# A minibinder against a Litoreibacter polyketide cyclase family protein

The binder covered a broad target surface made of helices, strands and loops, where aromatic and aliphatic side chains lay beside several charged ones. The target was a Litoreibacter protein annotated as polyketide cyclase / dehydrase and lipid transport, possibly a single domain of it. The 67-residue binder met it with an N-terminal loop and two helices. All structures and outcomes here were computed, and none was measured at the bench.

Target sequence: MTRMTGEVFIALPLDQVFKRYTDARLSAANASVRTKVRFNNIVENGPGTQAVWTFIYPAFKTEMVETVFELDPPHRIASHLQITRVLPLAADELTPGVMPALGYDMREDYSPVFGKLPAEGVMEATFTPDCEGTILHVATEMRLGGWSRISGWFMSRSKRPPLQAELEAFRDRMEARTGED

Starting binder: GFGFYFIRLENPEDEIEASEEFIEYLDELLDEVDDDDEDEREELEEQKSFVKNILLSAKIELEKMKQ

The two are predicted to dock like this:
Amino acid sequence: MTRMTGEVFIALPLDQVFKRYTDARLSAANASVRTKVRFNNIVENGPGTQAVWTFIYPAFKTEMVETVFELDPPHRIASHLQITRVLPLAADELTPGVMPALGYDMREDYSPVFGKLPAEGVMEATFTPDCEGTILHVATEMRLGGWSRISGWFMSRSKRPPLQAELEAFRDRMEARTGED
Amino acid sequence: GFGFYFIRLENPEDEIEASEEFIEYLDELLDEVDDDDEDEREELEEQKSFVKNILLSAKIELEKMKQ
């Protein structure tokens, strides 16, 4: 089990922060990593929504299925997460000019190897009002597959957990949009 | 929405170094695997191939930062 937590203060109202973080389409449109989302189903007034996320990194992409099992607007969301695929990039996802200069030619689908026991776990996010802003606290607990050697190696070298970095990027993007709408 | 970052470090230079070190470690393991343990050898080679893609991803990101 790998547990990560992060927390940021965002100088924006609670309902606004909740909507931008929990609405998968808004969150995907504003992510620092190129991100797409589609839905297997949508439940408007409670838990049960299932979203399929695609994260596009410079040399590969991953797919993750999120199933919301707790939803208490504007204070809390909890989801089951399952990373299901690790795939090569499509042609229109490559970085022109840079990729050829580096000799890039990745064509392998790692989903069968990586996904035999794909990473799964729980994400919980809570939103608390504080003065004129919002405290966003996120916790994830993930069970990684038989490739935990790779994850352990990289995590042992991390000076700043990726979850905290993602939350700080989210805060910065939210606050940069102040005054719109 | 939360992205999964278990294989990311703070900057691409650190990712490059960690990836290169891990590939060297995997090469050491490959030298030690029994000749008749084809499943272990194949798994280590697949892990090495995947980490090479992480290394390439970090190099691409570093090259973008120079622009």
């Amino acid at each position: 089990m790998t547990r990560m937590t992060g927390e940021v203060f965002i100088a924006l109202p609670l309902d606004q922060v909740f909507k931008r973080y929990t609405d998968a389409r808004l969150s995907a449109a504003n992510a620092s990593v190129r991100t797409k989302v589609r839905f297997n189903n949508i439940v408007e007034n409670g838990p049960g929504t299932q979203a399929v996320w695609t994260f596009i990194y410079p040399a590969f992409k991953t797919e993750m299925v999120e199933t919301v099992f707790e939803l208490d607007p504007p204070h809390r969301i909890a989801s089951h997460l399952q990373i299901t695929r690790v795939l090569p990039l499509a042609a229109d996802e490559l970085t022109p000019g840079v990729m050829p200069a580096l000799g890039y030619d990745m064509r392998e689908d790692y989903s069968p190897v990586f996904g035999k026991l794909p990473a799964e776990g729980v994400m919980e996010a809570t939103f608390t009002p504080d003065c004129e802003g919002t405290i966003l606290h996120v916790a994830t607990e993930m069970r990684l597959g038989g490739w935990s050697r790779i994850s352990g190696w990289f995590m042992s070298r991390s000076k700043r957990p990726p979850l905290q970095a993602e939350l700080e990027a989210f805060r910065d993007r939210m606050e940069a949009r102040t005054g719109e709408d | 929405g939360f992205g999964f970052y278990f294989i990311r470090l703070e900057n691409p230079e650190d990712e490059i170094e960690a990836s290169e070190e891990f590939i060297e470690y995997l090469d050491e393991l490959l030298d030690e695997v029994d000749d008749d343990d084809e499943d272990e050898r194949e798994e280590l080679e697949e892990q090495k191939s995947f980490v090479k893609n992480i290394l390439l991803s970090a190099k691409i990101e570093l090259e973008k930062m120079k622009q």

Each design was made from the incumbent, meaning the best binder up to that point.

## The binder's loop and helix faces

The first design changed F to L at position 4, a loop residue that only grazed target F55 and Y57. It ranked lower than the starting binder and was dropped. The mutant could not be placed reliably on the target, so its contacts offered no explanation, although the size or flatness of the ring may have mattered.

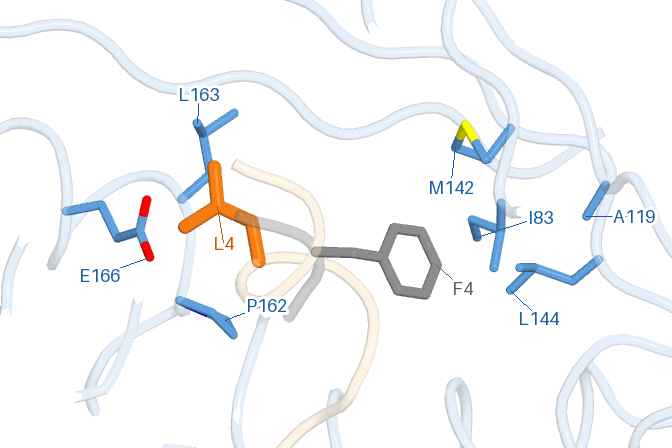
F to L at position 4, with the old side chain in gray, the new one in orange, and target residues including I83, M142 and L144 in blue. Here and below, any dashes link polar atoms that lie close in one sampled model; the text goes by what most predictions agree on, which may be fewer bonds.

The second design combined Y to H at position 5 with Q to N at position 47. In the loop, Y5 had rested against target P162 and E166, hydrogen bonding to the latter. On helix 2, Q47 had touched target W147 and I150 and hydrogen bonded to R149. The pair outperformed the start in silico and became the incumbent. H5 still touched target E166, while N47 kept the contact with target I150 and hydrogen bonded to the G146 backbone. Target R149 gained salt bridges to binder E40 and E43 and a contact with binder L44. The shorter amide may have freed that arginine to meet acidic partners, but neither mutation was tested alone.

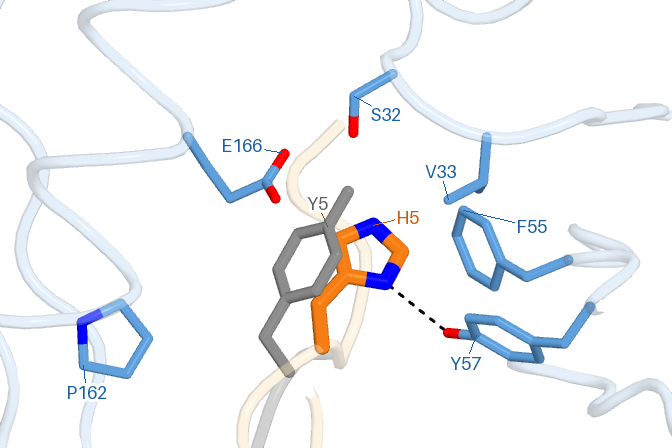
Y to H at position 5, shown with target V33, F55, Y57, P162 and E166.

Next came S to N at position 19, where the helix 1 serine had brushed target F154. This design ranked far lower than the incumbent and was discarded. No dependable model of the complex emerged. Asparagine is larger than serine and a poor helix former, so crowding or a weakened helix were possible causes.

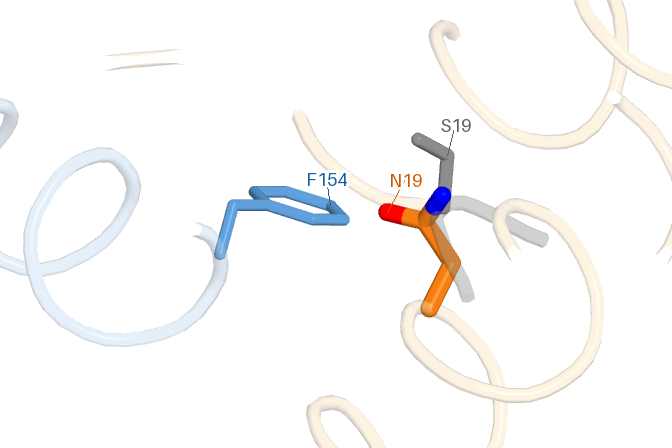
S to N at position 19, beside target F154.

On helix 2, N to L at position 53 replaced a polar side chain that lay against target F60. The design ranked higher and was carried forward. L53 kept that contact and also reached target Y110, V113 and F114. Leucine probably suited this largely aromatic patch because it offered nonpolar surface without burying an amide, and it also favors helices.

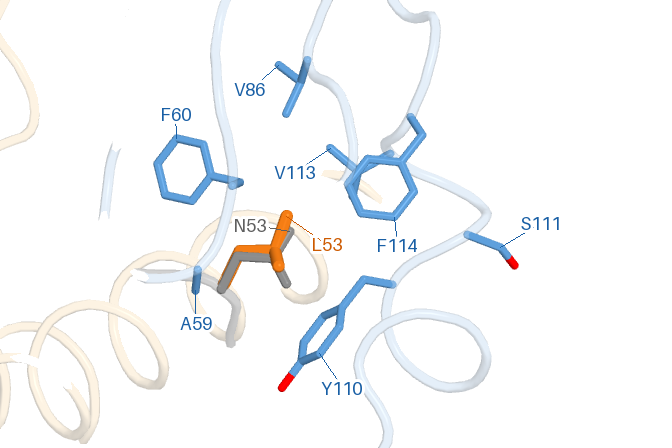
N to L at position 53, among target F60, Y110, V113 and F114.

## Around target E166, W153 and R149

The mutation H to A at position 5 removed the ring that touched target E166. The result was about level with the incumbent, which stayed in place. A5 had no lasting target contact. Elsewhere, binder F2 picked up target L163 and binder K59 lost target L102. The histidine's contact therefore seemed dispensable, or easily offset by movement of the loop.

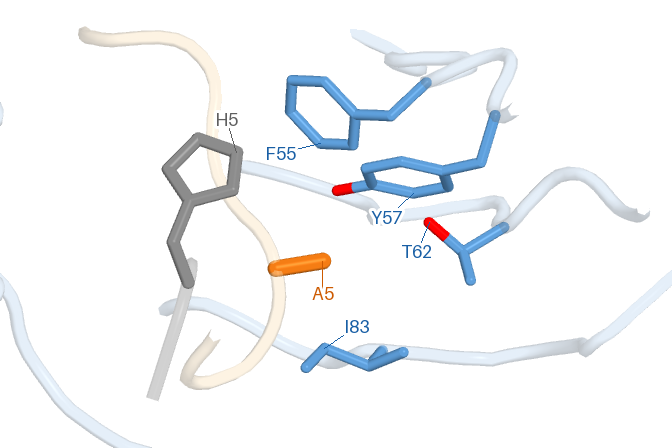
H to A at position 5, with the old binder laid onto the new pose and target F55, Y57, T62 and I83 drawn.

Two helix 1 mutations followed together, A to V at position 18 and Y to E at position 25. A18 had contacted target F154 and made a backbone hydrogen bond to target W153, which binder Y25 also touched. The ranking hardly moved, and neither mutation was kept. V18 retained the alanine's contacts and added target R157, and E25 still lay against target W153. In the loop, binder H5 and F6 gained contacts while L9 lost target F154 and S158, so gains and losses may have canceled.

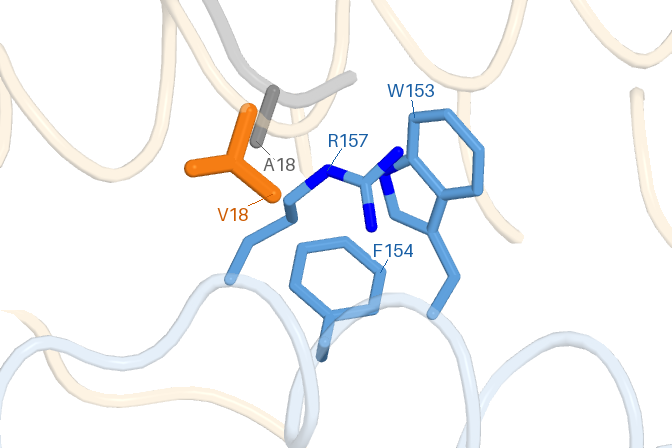
A to V at position 18, with target W153, F154 and R157.

Another design changed L to E at position 29, a helix 1 residue in marginal contact with target R149. It performed much like the incumbent in silico and was set aside. E29 found no steady partner on the target. Placing an acid in the vicinity of an arginine was apparently not enough to form a salt bridge.

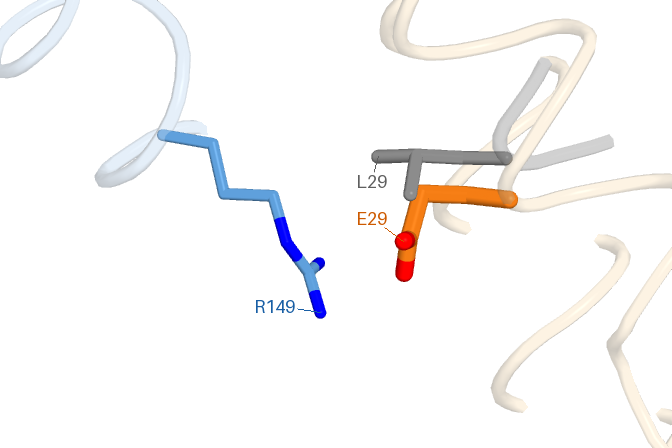
L to E at position 29, with target R149.

## The two ends of the binder chain

One design paired F to N at position 2 with I to V at position 60. In the incumbent, loop residue F2 lay against target Y21, W53, E66 and M123, while I60 on helix 2 touched target P58, A59, T95, V98, M99 and L102. The pair ranked about the same and was not adopted. N2 only skimmed target Y21 and S27, and V60 lost target A59 and T95 but held the rest. This suggested that the ring's contacts were not essential and that valine preserved the useful part of the helix's packing.

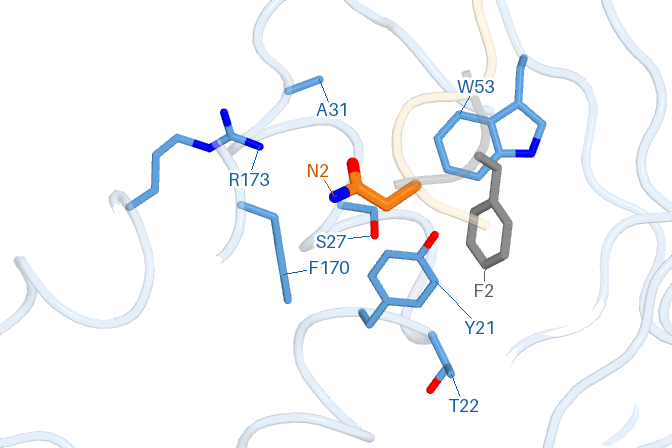
F to N at position 2, with target residues including Y21, S27 and W53.

Near the end of helix 2, K to I at position 59 altered a residue that leaned on target L102. No clear difference in rank resulted, so the lysine stayed. I59 touched the same leucine, probably supplying what the hydrocarbon stem of lysine had already provided.

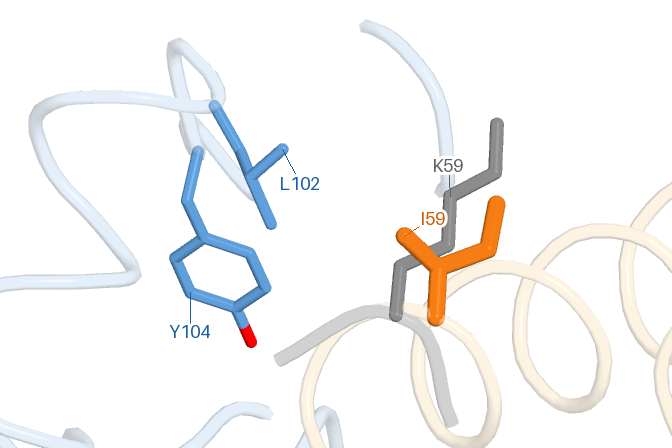
K to I at position 59, next to target L102 and Y104.

The mutation F to H at position 2 again replaced the ring that touched target Y21, W53, E66 and M123. This design roughly tied with the incumbent and was not kept. H2 stayed against target W53 and E66 and hydrogen bonded to the glutamate, while binder H5 lost target E166. The new bond brought no net benefit, perhaps because it displaced bonds to water and came with less packing.

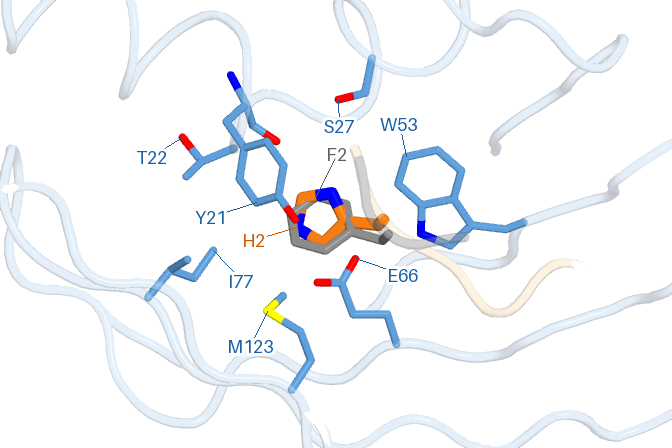
F to H at position 2, with target Y21, W53, E66 and M123.

The next design joined H to E at position 5 with K to I at position 64. H5 had touched target E166, and K64 on helix 2 had touched target T95. The ranking was essentially unchanged, and the incumbent remained. E5 sat close to the like charge of target E166, while I64 kept the threonine contact. Binder E10 traded its salt bridge with target R160 for hydrogen bonds to the backbone of K159 and R160. Any repulsion was apparently mild or compensated elsewhere.

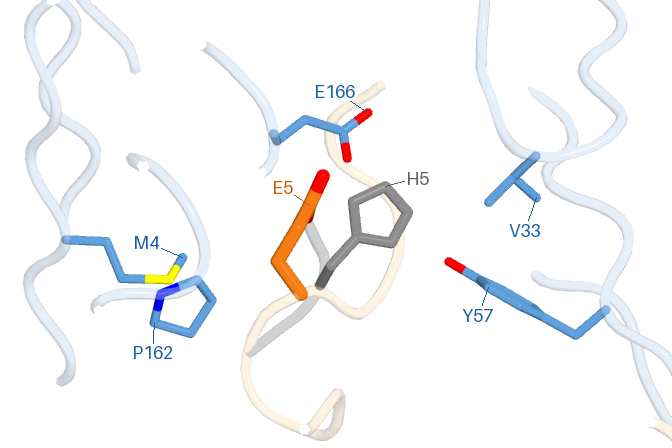
H to E at position 5, with target V33, Y57, P162 and E166.

Then I to V at position 7 was combined with K to L at position 64. Loop residue I7 had nestled against target I150 and S151, and K64 against target T95. This design ranked neither clearly higher nor lower and was left behind. V7 made only glancing contact with target F154, and L64 touched target T95, which binder I60 lost. Neither design with a nonpolar residue at position 64 suggested that the threonine preferred it to lysine.

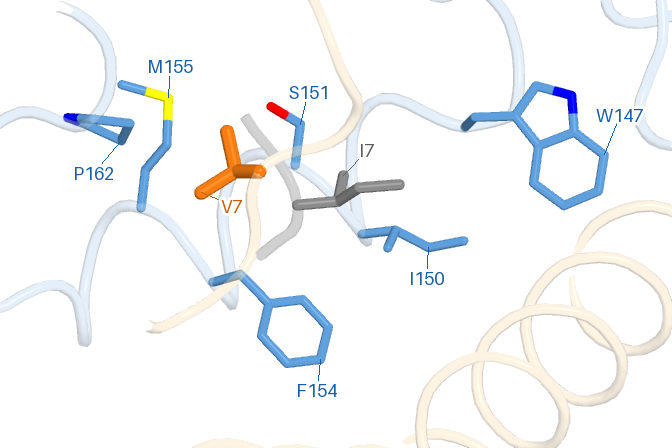
I to V at position 7, with target I150, S151, F154 and M155.

## Along the target from M142 to R160

A further design made F to I at position 4 and L to Q at position 44. In this incumbent, F4 sat against target I83, M142 and L144, and L44 on helix 2 lay along target R149. The pair underperformed in silico by a wide margin and was rejected. Neither new side chain held a target contact, and binder A18 lost its hold on target W153 and F154, although some contacts formed elsewhere. The two effects could not be separated, but the earlier result with leucine was consistent with position 4 needing its aromatic ring.

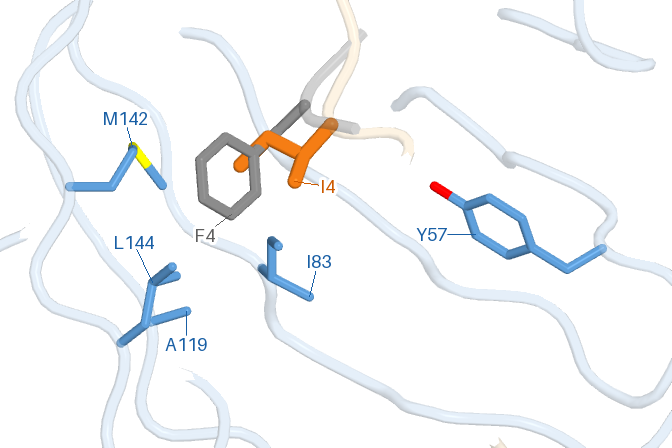
F to I at position 4, with target Y57, I83, M142 and L144.

In the loop, L to Q at position 9 replaced a side chain that touched target F154, R157 and S158. The design outperformed the incumbent in silico and took its place. Q9 exchanged that packing for a hydrogen bond to the backbone of target F154. Binder F2 left target M123 and settled against M4, I83 and M142, while binder F4 lost target I83. An amide may have suited the available backbone at this fairly polar site, and the rearranged loop may also have contributed.

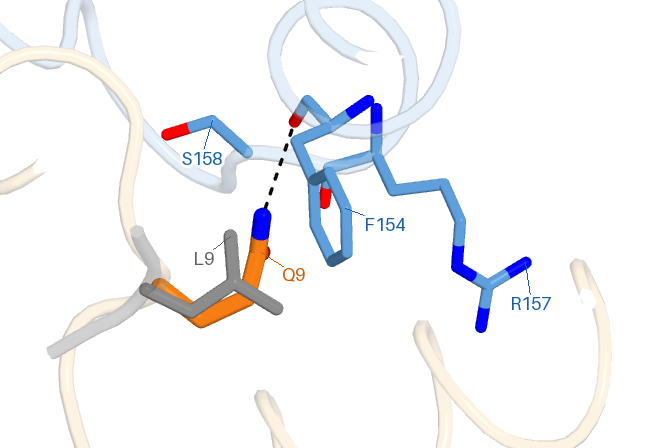
L to Q at position 9, with target F154, R157 and S158.

On helix 1, D to I at position 14 replaced an aspartate that formed a salt bridge with target K159. It ranked lower, so the aspartate was retained. I14 had no stable contact, and binder F2 lost target M4, I83 and M142. Losing the charge pair and that packing probably outweighed a new salt bridge between binder K52 and target E108.

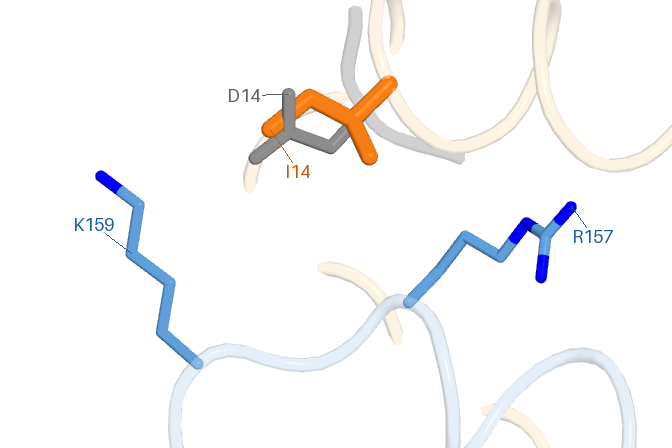
D to I at position 14, with target R157 and K159.

## The whole interface

The best design carried Y to H at position 5, L to Q at position 9, Q to N at position 47 and N to L at position 53. It ranked far higher than the start, and its interface was predicted with confidence.

Final binder: GFGFHFIRQENPEDEIEASEEFIEYLDELLDEVDDDDEDEREELEENKSFVKLILLSAKIELEKMKQ

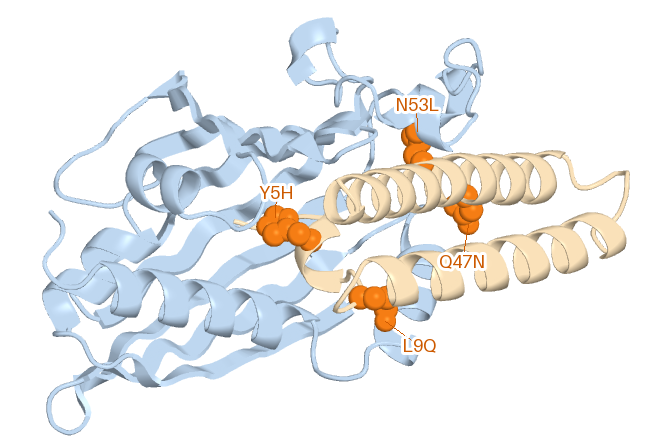
The final complex, with the target in pale blue, the binder in pale orange and the side chains that differ from the start as orange spheres.

## What this target wanted from a binder

The predictions favored a nonpolar face on helix 2, with binder F50, L53 and I54 gathered around target F60, and binder L56 and I60 reaching target A59 and M99. Leucine at position 53 had the most direct support, whereas positions 50, 54 and 56 were never varied. On helix 1, binder A18, F22 and Y25 covered the patch around target W153 and F154.

Around that core, the models favored acids paired with the target's basic residues: binder E10 with R160, D14 with K159, E17 and E21 with R157, and E40 and E43 with R149. Of these acids, only D14 was tested. Amides that reached the target backbone were also favored, namely glutamine at position 9 and, as half of a pair of mutations, asparagine at position 47.

Binder positions 2, 5, 29, 59 and 64 tolerated substitutions, and extra nonpolar character at 59 or 64 brought no evident gain. The predictions argued against swapping binder F4 for an aliphatic residue, enlarging S19 to asparagine, or replacing the charged D14 with a nonpolar side chain. Less certainly, they also favored keeping leucine at position 44.